Engineer: The target is a lipoprotein from Xanthomonadaceae, possibly one domain of it: MGILILAFAVSACAHSTVKPLIDTRPAVNVQELEGRFRFPKCVVSVPLTQDQAIASAGSVGAPRINERQEWRELTEKIAPGDELRHVWCMPRRGRGGVDLVGLFRGKHLLAEVHTVFVD

The starting nanobody, numbered sequentially along its chain, is: EVQLVESGGGLVQPGGSLRLSCAASGSIASARIMAWYRQAPGKGRELVAGINRLDGELYADSVKGRFTISRDNAKNTLYLQMNSLRPEDTAVYYCAFYRRRGGTRRLKGYWGQGTLVTVSS

This is the structural model for those sequences.
């Protein structure tokens, strides 16, 4: 009973089509991401809690991402002040896009877990 | 199989507006990513705008602030509103629809045939 209420009370994760909050002026280095992943354009979410990141990943096709070994490895690296963000990069020519949850320390991506792969 | 049909292209003067539509034969609610790409004569195909299932929007720098991507799941249609058009926006515009391949984490892309936009100066 209470668990279901808590799940739906986190409105960003479950109840409705909740638009992810794209960070229009992110403190993280988006150009570095675009270089690293060789795509023409990336966007990042606002900082997310772990629960929000899990819900965000589920919405794009990676339900229960927290059950993956790479998720556990990423969370073991989290330090105070770190941020989780959903990262989305569209492919330059229509193939090979990137969608992931990234662990950021300051401006830099330290670790990531891919949600889906865009062929 | 998903089929996509673009429409709304045409000839327009610089500074004008057009709205492109992309009608899908299957439900767009299943798409994780939808996008517009364009290809100018003699050039490679380039990203214009993308929208994901969470309505996160992404724009090429050359169109940001002038173009708006949107979708209407009830009408099964993806849109591109193009304002303040410039001659360099002249291209064939393609919509793309990405959905899961079976039970994998991979998305397959489906493409329309394109609609021509000509911005004459």

Analyst: All structures and outcomes here come from computational prediction, and real binding may differ.

Engineer: Does D55G with L58M give stronger binding than the starting design, our template?

Analyst: No, predicted binding about matches it, so the template stays. In CDR2, G55 gives up the aspartate's contact with target K19. M58 covers much the same patch as leucine, including target V43, W88 and M90, which suggests that another flexible hydrophobic side chain fits there.

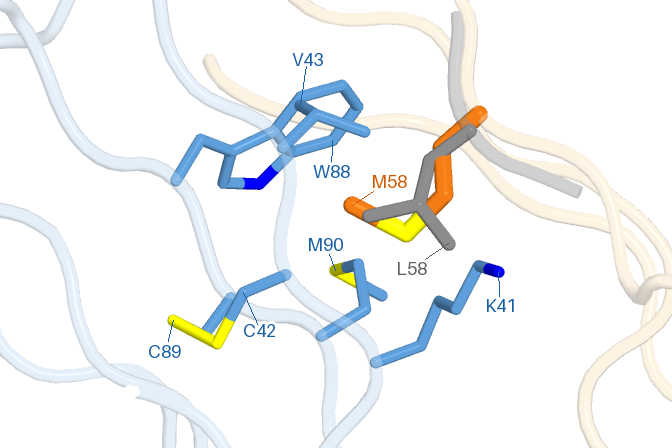
Binder L58M beside target K41, V43, W88 and M90, with the old side chain gray, the new one orange and target residues blue. Here and below, any dashes link polar atoms that lie close in one sampled model; some don't hold up in repeat predictions, and the text doesn't count them.

Engineer: Say what A35W with L107V does to the interaction.

Analyst: It is predicted to loosen it greatly, and no reliable complex emerges. A35 in CDR1 only grazes target M90, so tryptophan may not fit. L107 in CDR3 lies against target V116 and V118 and pairs its backbone with F117 and D119. Either substitution could be responsible.

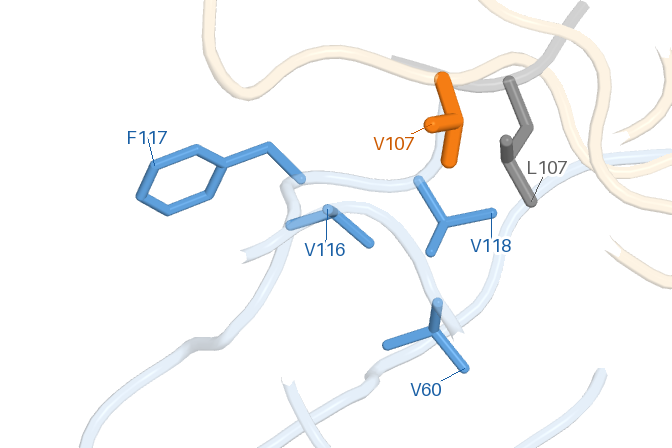
Binder L107V near target V116, F117 and V118.

Engineer: How would Y59Q with R100L change engagement with the target?

Analyst: It probably weakens in the model, though that is uncertain. Position 59 in CDR2 skims target K41 either way. In CDR3, leucine rests on target G61, which R100 only brushed. These contacts don't explain a decline.

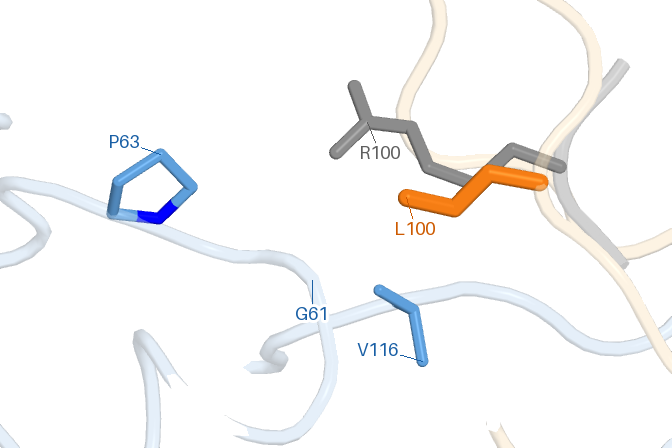
Binder R100L near target G61 and P63.

Engineer: If the G50N, L54D variant were made, would it lose grip?

Analyst: Yes, its predicted grip loosens sharply, with no dependable placement. In CDR2, L54 nestles among target P20, S56, S59 and V60, where burying a charge could be costly. G50 lies just by target W88 and may lack room for a side chain.

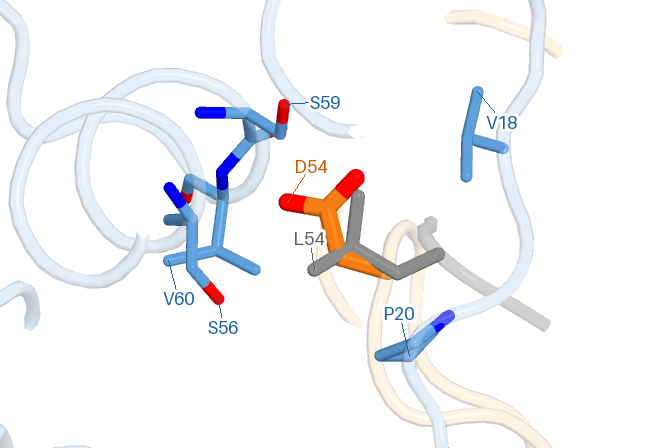
Binder L54D, overlaid on the template's pose, near target P20, S56, S59 and V60.

Engineer: Does D55W with R101Q strengthen binding?

Analyst: No, predicted binding is much weaker. W55 trades target K19 for a broad patch including I22, V43, H86 and W88. However, Q101 in CDR3 loses arginine's salt bridge to target D119, and binder I33 and Y37 both leave target M90. New surface at one spot may come at the expense of the fit elsewhere.

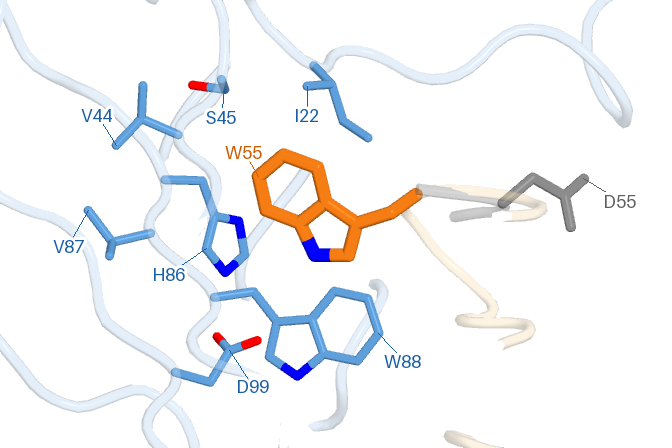
Binder D55W near target I22, V44, H86 and W88.

Engineer: What do G50Q and Y98H do to the interaction?

Analyst: They loosen it severely in the prediction, leaving the binding position unresolved. Y98 in CDR3 hydrogen bonds to the backbone of target G94 and leans on V118, and the shorter histidine may not manage both. Glutamine could also crowd position 50, beside target W88.

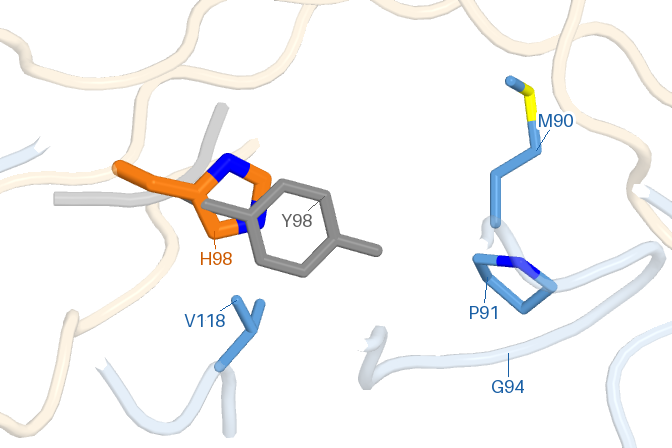
Binder Y98H near target M90, P91, G94 and V118.

Engineer: How would E57L with R101G change engagement?

Analyst: Computed engagement falls steeply, and the complex is too uncertain to read. E57 in CDR2 only skirts target I22, V43 and W88. Glycine at 101 cannot keep the salt bridge to target D119 and might make CDR3 floppier, but the two effects can't be separated.

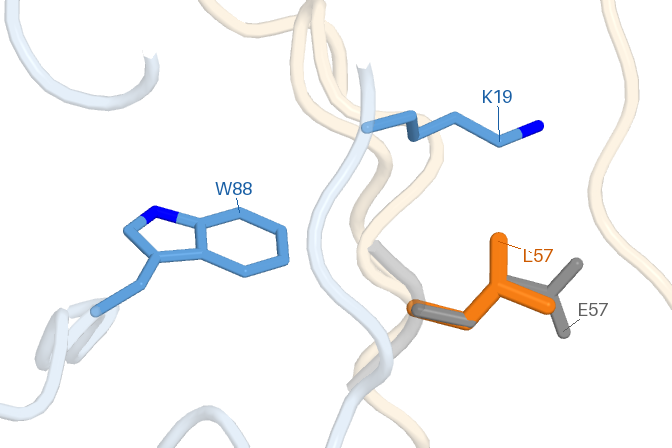
Binder E57L near target K19 and W88.

Engineer: Would an I33L, A35F variant lose grip?

Analyst: Yes, a large loss is expected, with no trustworthy arrangement. I33 in CDR1 sits against target W88 and M90. Leucine is a modest change, so I suspect the phenylalanine, since this is another failure with a ring at 35.

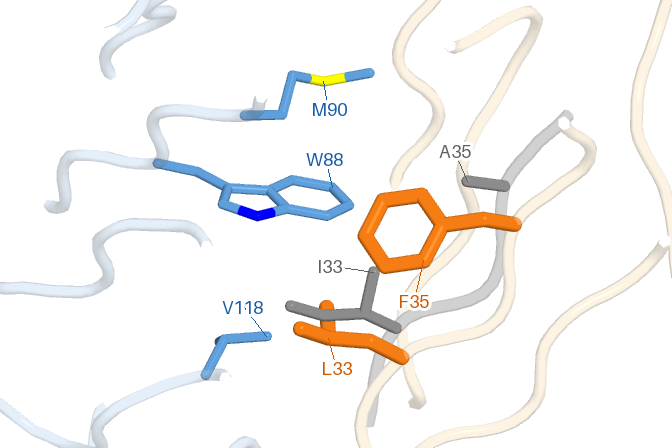
Binder I33L and A35F near target W88, M90 and V118.

Engineer: Does I33Y with L58I bring stronger binding?

Analyst: Yes, stronger binding is predicted, and this candidate becomes the template. Where isoleucine met target W88 and M90, Y33 keeps W88, reaches V118 and hydrogen bonds to D99. A ring with a polar tip plausibly suits that mixed surface. I58 retains leucine's contacts with target K41, V43, W88 and M90. Neither substitution can be credited alone.

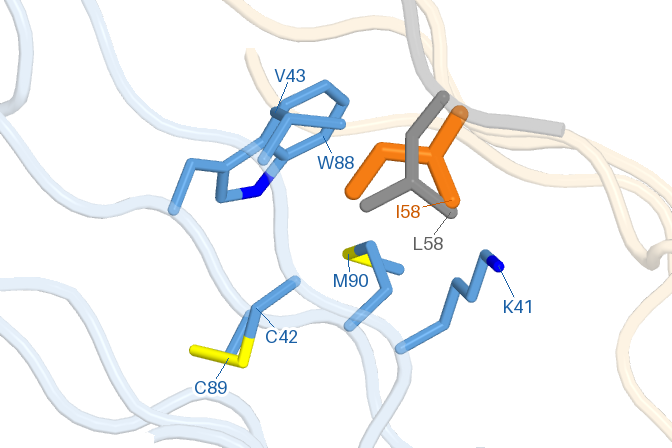
Binder L58I beside target K41, V43, W88 and M90.

Engineer: Say what I58R with R100Y does to the interaction.

Analyst: The model has it loosening drastically, without a credible docking. Arginine at 58 would put a positive charge on a largely hydrophobic patch next to target K41. Tyrosine also replaces R100, which in this template hydrogen bonds to the backbone of target G61.

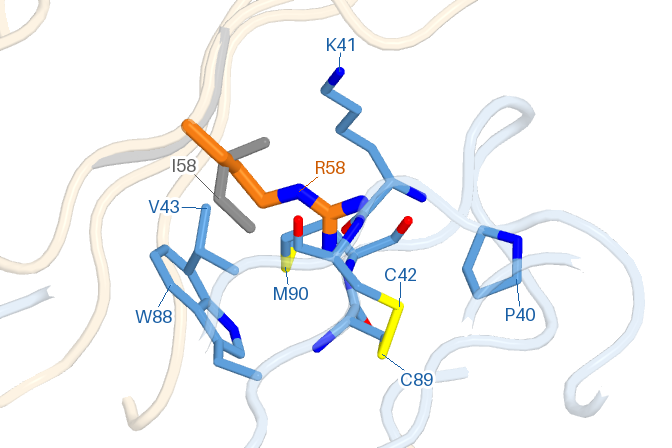
Binder I58R, overlaid on the template's pose, near target K41, V43, W88 and M90.

Engineer: How would G50V with N52V change engagement?

Analyst: It weakens greatly in the prediction. V50 gains contact with target M90, and V52 meets W88 as asparagine did. But the binder's framework suffers: Y37 leaves target R93 and G94, and L47 loses its backbone hydrogen bond with R92. Bulk at 50 may be prying that target loop away.

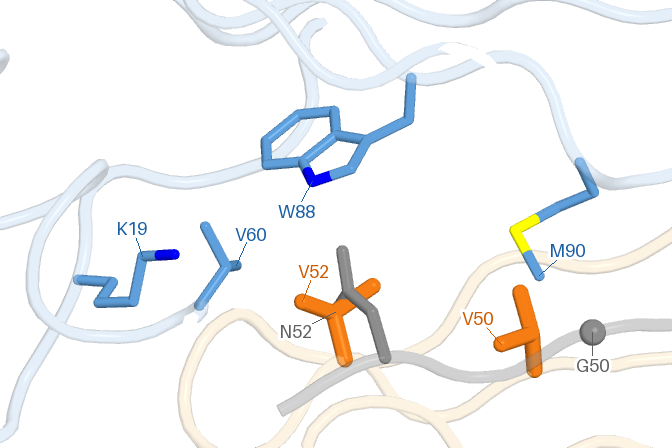
Binder G50V and N52V near target V60, W88 and M90.

Engineer: If the A31V, R32I variant were made, would it lose grip?

Analyst: No, its predicted grip tightens, making it the new template. Both positions are in CDR1. R32 only brushed target S59, whereas I32 settles against V60, a natural hydrophobic partner. Position 31 has no lasting target contact before or after, so any contribution from it is probably indirect.

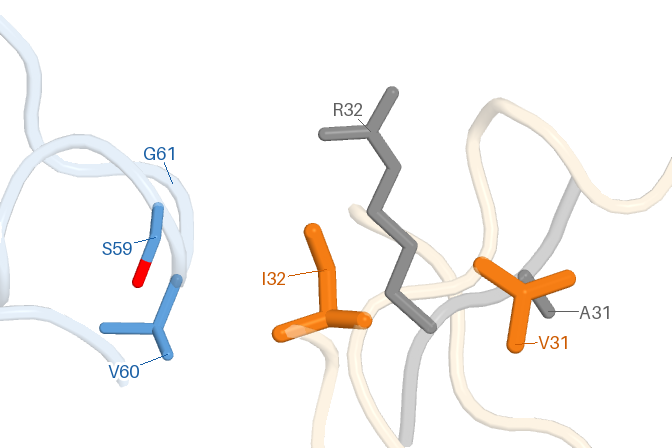
Binder A31V and R32I near target S59, V60 and G61.

Engineer: Does Y33L with R105F improve binding?

Analyst: No, predicted binding is about level, and the template stays. L33 loses the hydrogen bond to target D99 and only grazes M90 and V118. In CDR3, F105 loses arginine's salt bridge to target E70 and hydrogen bond to the H114 backbone, but keeps the backbone pairing with F117. Removing a positive charge near target R68 may offset some of this.

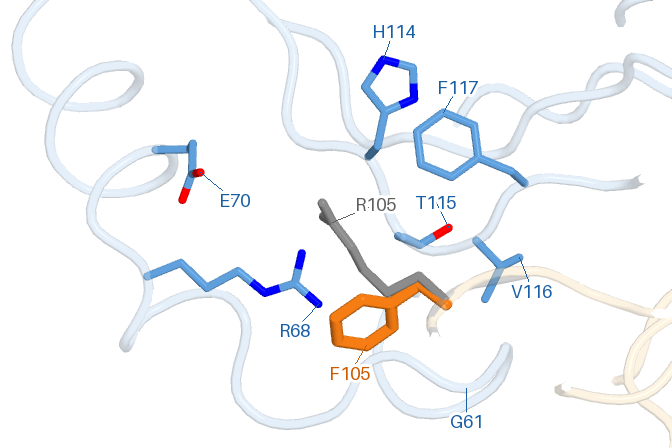
Binder R105F near target R68, E70, H114 and F117.

Engineer: What do R53Q and R105T do to the interaction?

Analyst: They are predicted to loosen it. Position 53 in CDR2 stays at the margin, near target S59. T105 keeps only the backbone pairing with target F117, just as phenylalanine did, so the lost salt bridge alone doesn't explain the decline. Threonine's smaller size or R53Q could matter.

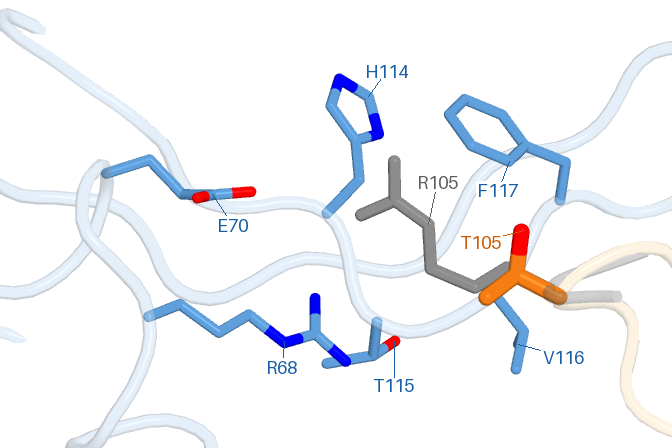
Binder R105T near target R68, E70, H114 and F117.

Engineer: How would Y33V with A35Y change engagement?

Analyst: Modelled engagement is far weaker. Of tyrosine's partners, V33 keeps only target W88. Y35 hydrogen bonds to W88 and presses on P91, but binder Y37 and R45 lose their hydrogen bonds to the backbone of target P91 and R93. A ring at 35 seems to displace the loop that the framework holds.

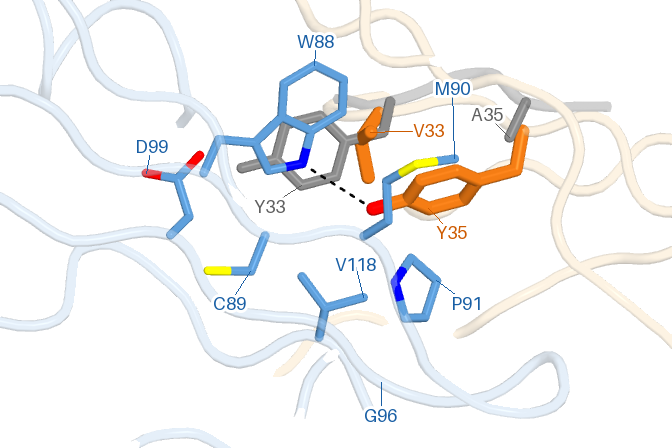
Binder Y33V and A35Y near target W88, M90, P91 and D99.

Engineer: Would a Y33K, E57M variant lose grip?

Analyst: Yes, its expected grip is much looser. Lysine might seem a match for target D99, but K33 meets only W88, giving up M90, D99 and V118. M57 stays as peripheral as glutamate. A charge may sit poorly at 33, though both candidates that replace E57 also fare badly.

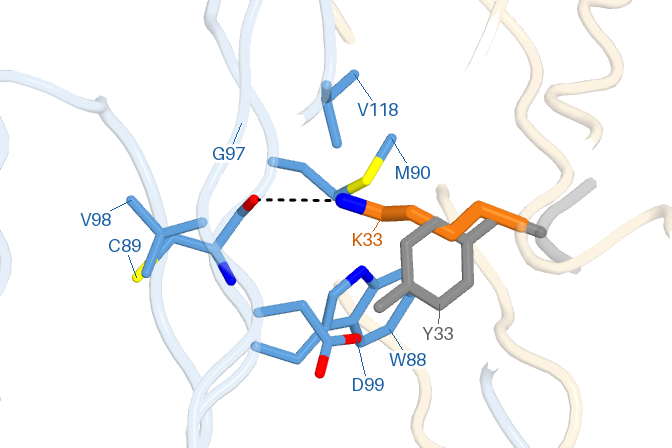
Binder Y33K near target W88, M90, D99 and V118.

Engineer: Does G56V with T104G bring stronger binding?

Analyst: Yes, predicted binding strengthens, and this becomes the template. In CDR2, V56 rests against target I22 and W88, which glycine scarcely reached, plausibly filling a hydrophobic gap. Binder L54 also gains W88, while Y33 and N52 release it. Position 104 in CDR3 makes no stable target contact either way, though glycine could help the loop bend.

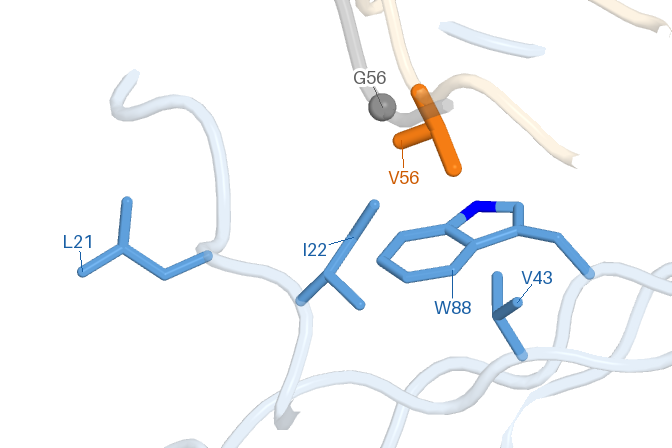
Binder G56V near target I22, V43 and W88.

Engineer: Say what R101Y with L107F does to the interaction.

Analyst: It loosens it greatly in the model. R101 has no persistent target contact in this template, and tyrosine merely brushes D119. F107 keeps the backbone pairing and still meets target V116 and V118, but no longer rests against F117. Binder I32 also loses target V60, so the larger ring may disturb the neighbouring fit.

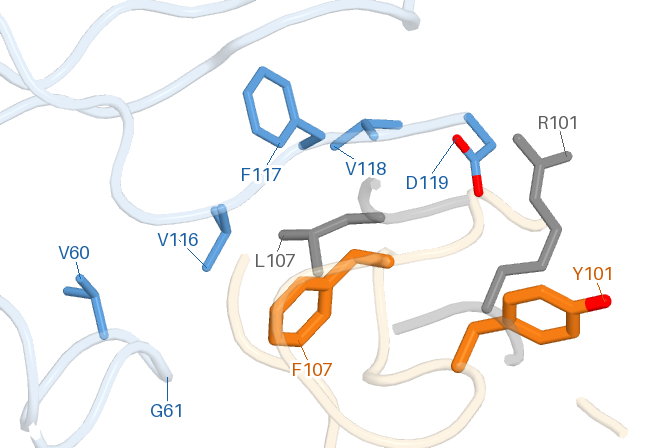
Binder R101Y and L107F near target V60, V116, V118 and D119.

Engineer: How would Y33L with I58F change engagement?

Analyst: It is predicted to weaken sharply, and the binder shifts on the target. F58 leaves target K41, W88 and M90, lying instead on V43, V44 and H86. L33 swaps target M90, D99 and V118 for W88, and binder Y37 loses P91 and R93. Since Y33L was tolerated alongside R105F, the ring at 58 is the likelier cause.

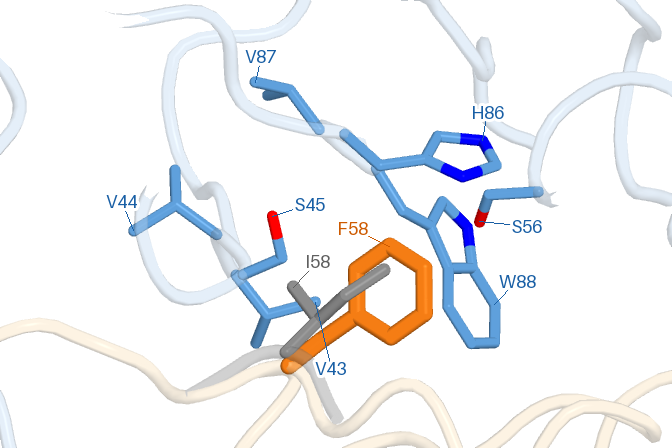
Binder I58F, with the template overlaid on the variant's pose, near target V43, V44 and H86.

Engineer: Which design comes out best overall?

Analyst: The template carrying A31V, R32I, I33Y, G56V, L58I and T104G. It is predicted to bind far better than the starting design, with a confidently modelled interface.

Its sequence is: EVQLVESGGGLVQPGGSLRLSCAASGSIASVIYMAWYRQAPGKGRELVAGINRLDVEIYADSVKGRFTISRDNAKNTLYLQMNSLRPEDTAVYYCAFYRRRGGGRRLKGYWGQGTLVTVSS

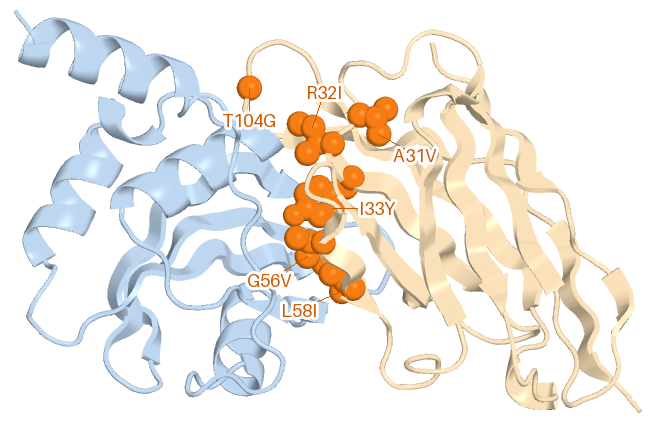
The whole final complex, with the target pale blue, the binder pale orange and side chains that differ from the start as orange spheres.

Engineer: What does this target want from a binder?

Analyst: The predictions favor medium-sized aliphatic side chains on its hydrophobic patches. Binder V56 and I58 cover the surface around target I22, V43, W88 and M90, while I32 and L54 meet V60. Tyrosine at 33 spans target M90 and V118 and hydrogen bonds to D99, although leucine passes in one pairing.

They also favor keeping the contacts with the target's backbone. Binder Y37, R45, L47 and Y98 hold the loop from target P91 to G94, and R105 and L107 pair with the stretch from F117 to D119, with leucine the preferred fit at 107. Around these, binder D61, R105 and R106 form salt bridges with target K41, E70 and D119, respectively, though the one at 105 appears dispensable.

Small residues look best at binder positions 35 and 50, where every enlargement accompanies a large predicted loss. The predictions also argue against charge at 33, 54 or 58, a ring at 58 or 107, and replacing E57, Y98, R100 or R101. These cautions are inferences from paired substitutions. Above all, they favor filling gaps at the edge of the interface while leaving the contacts with the target's loop intact.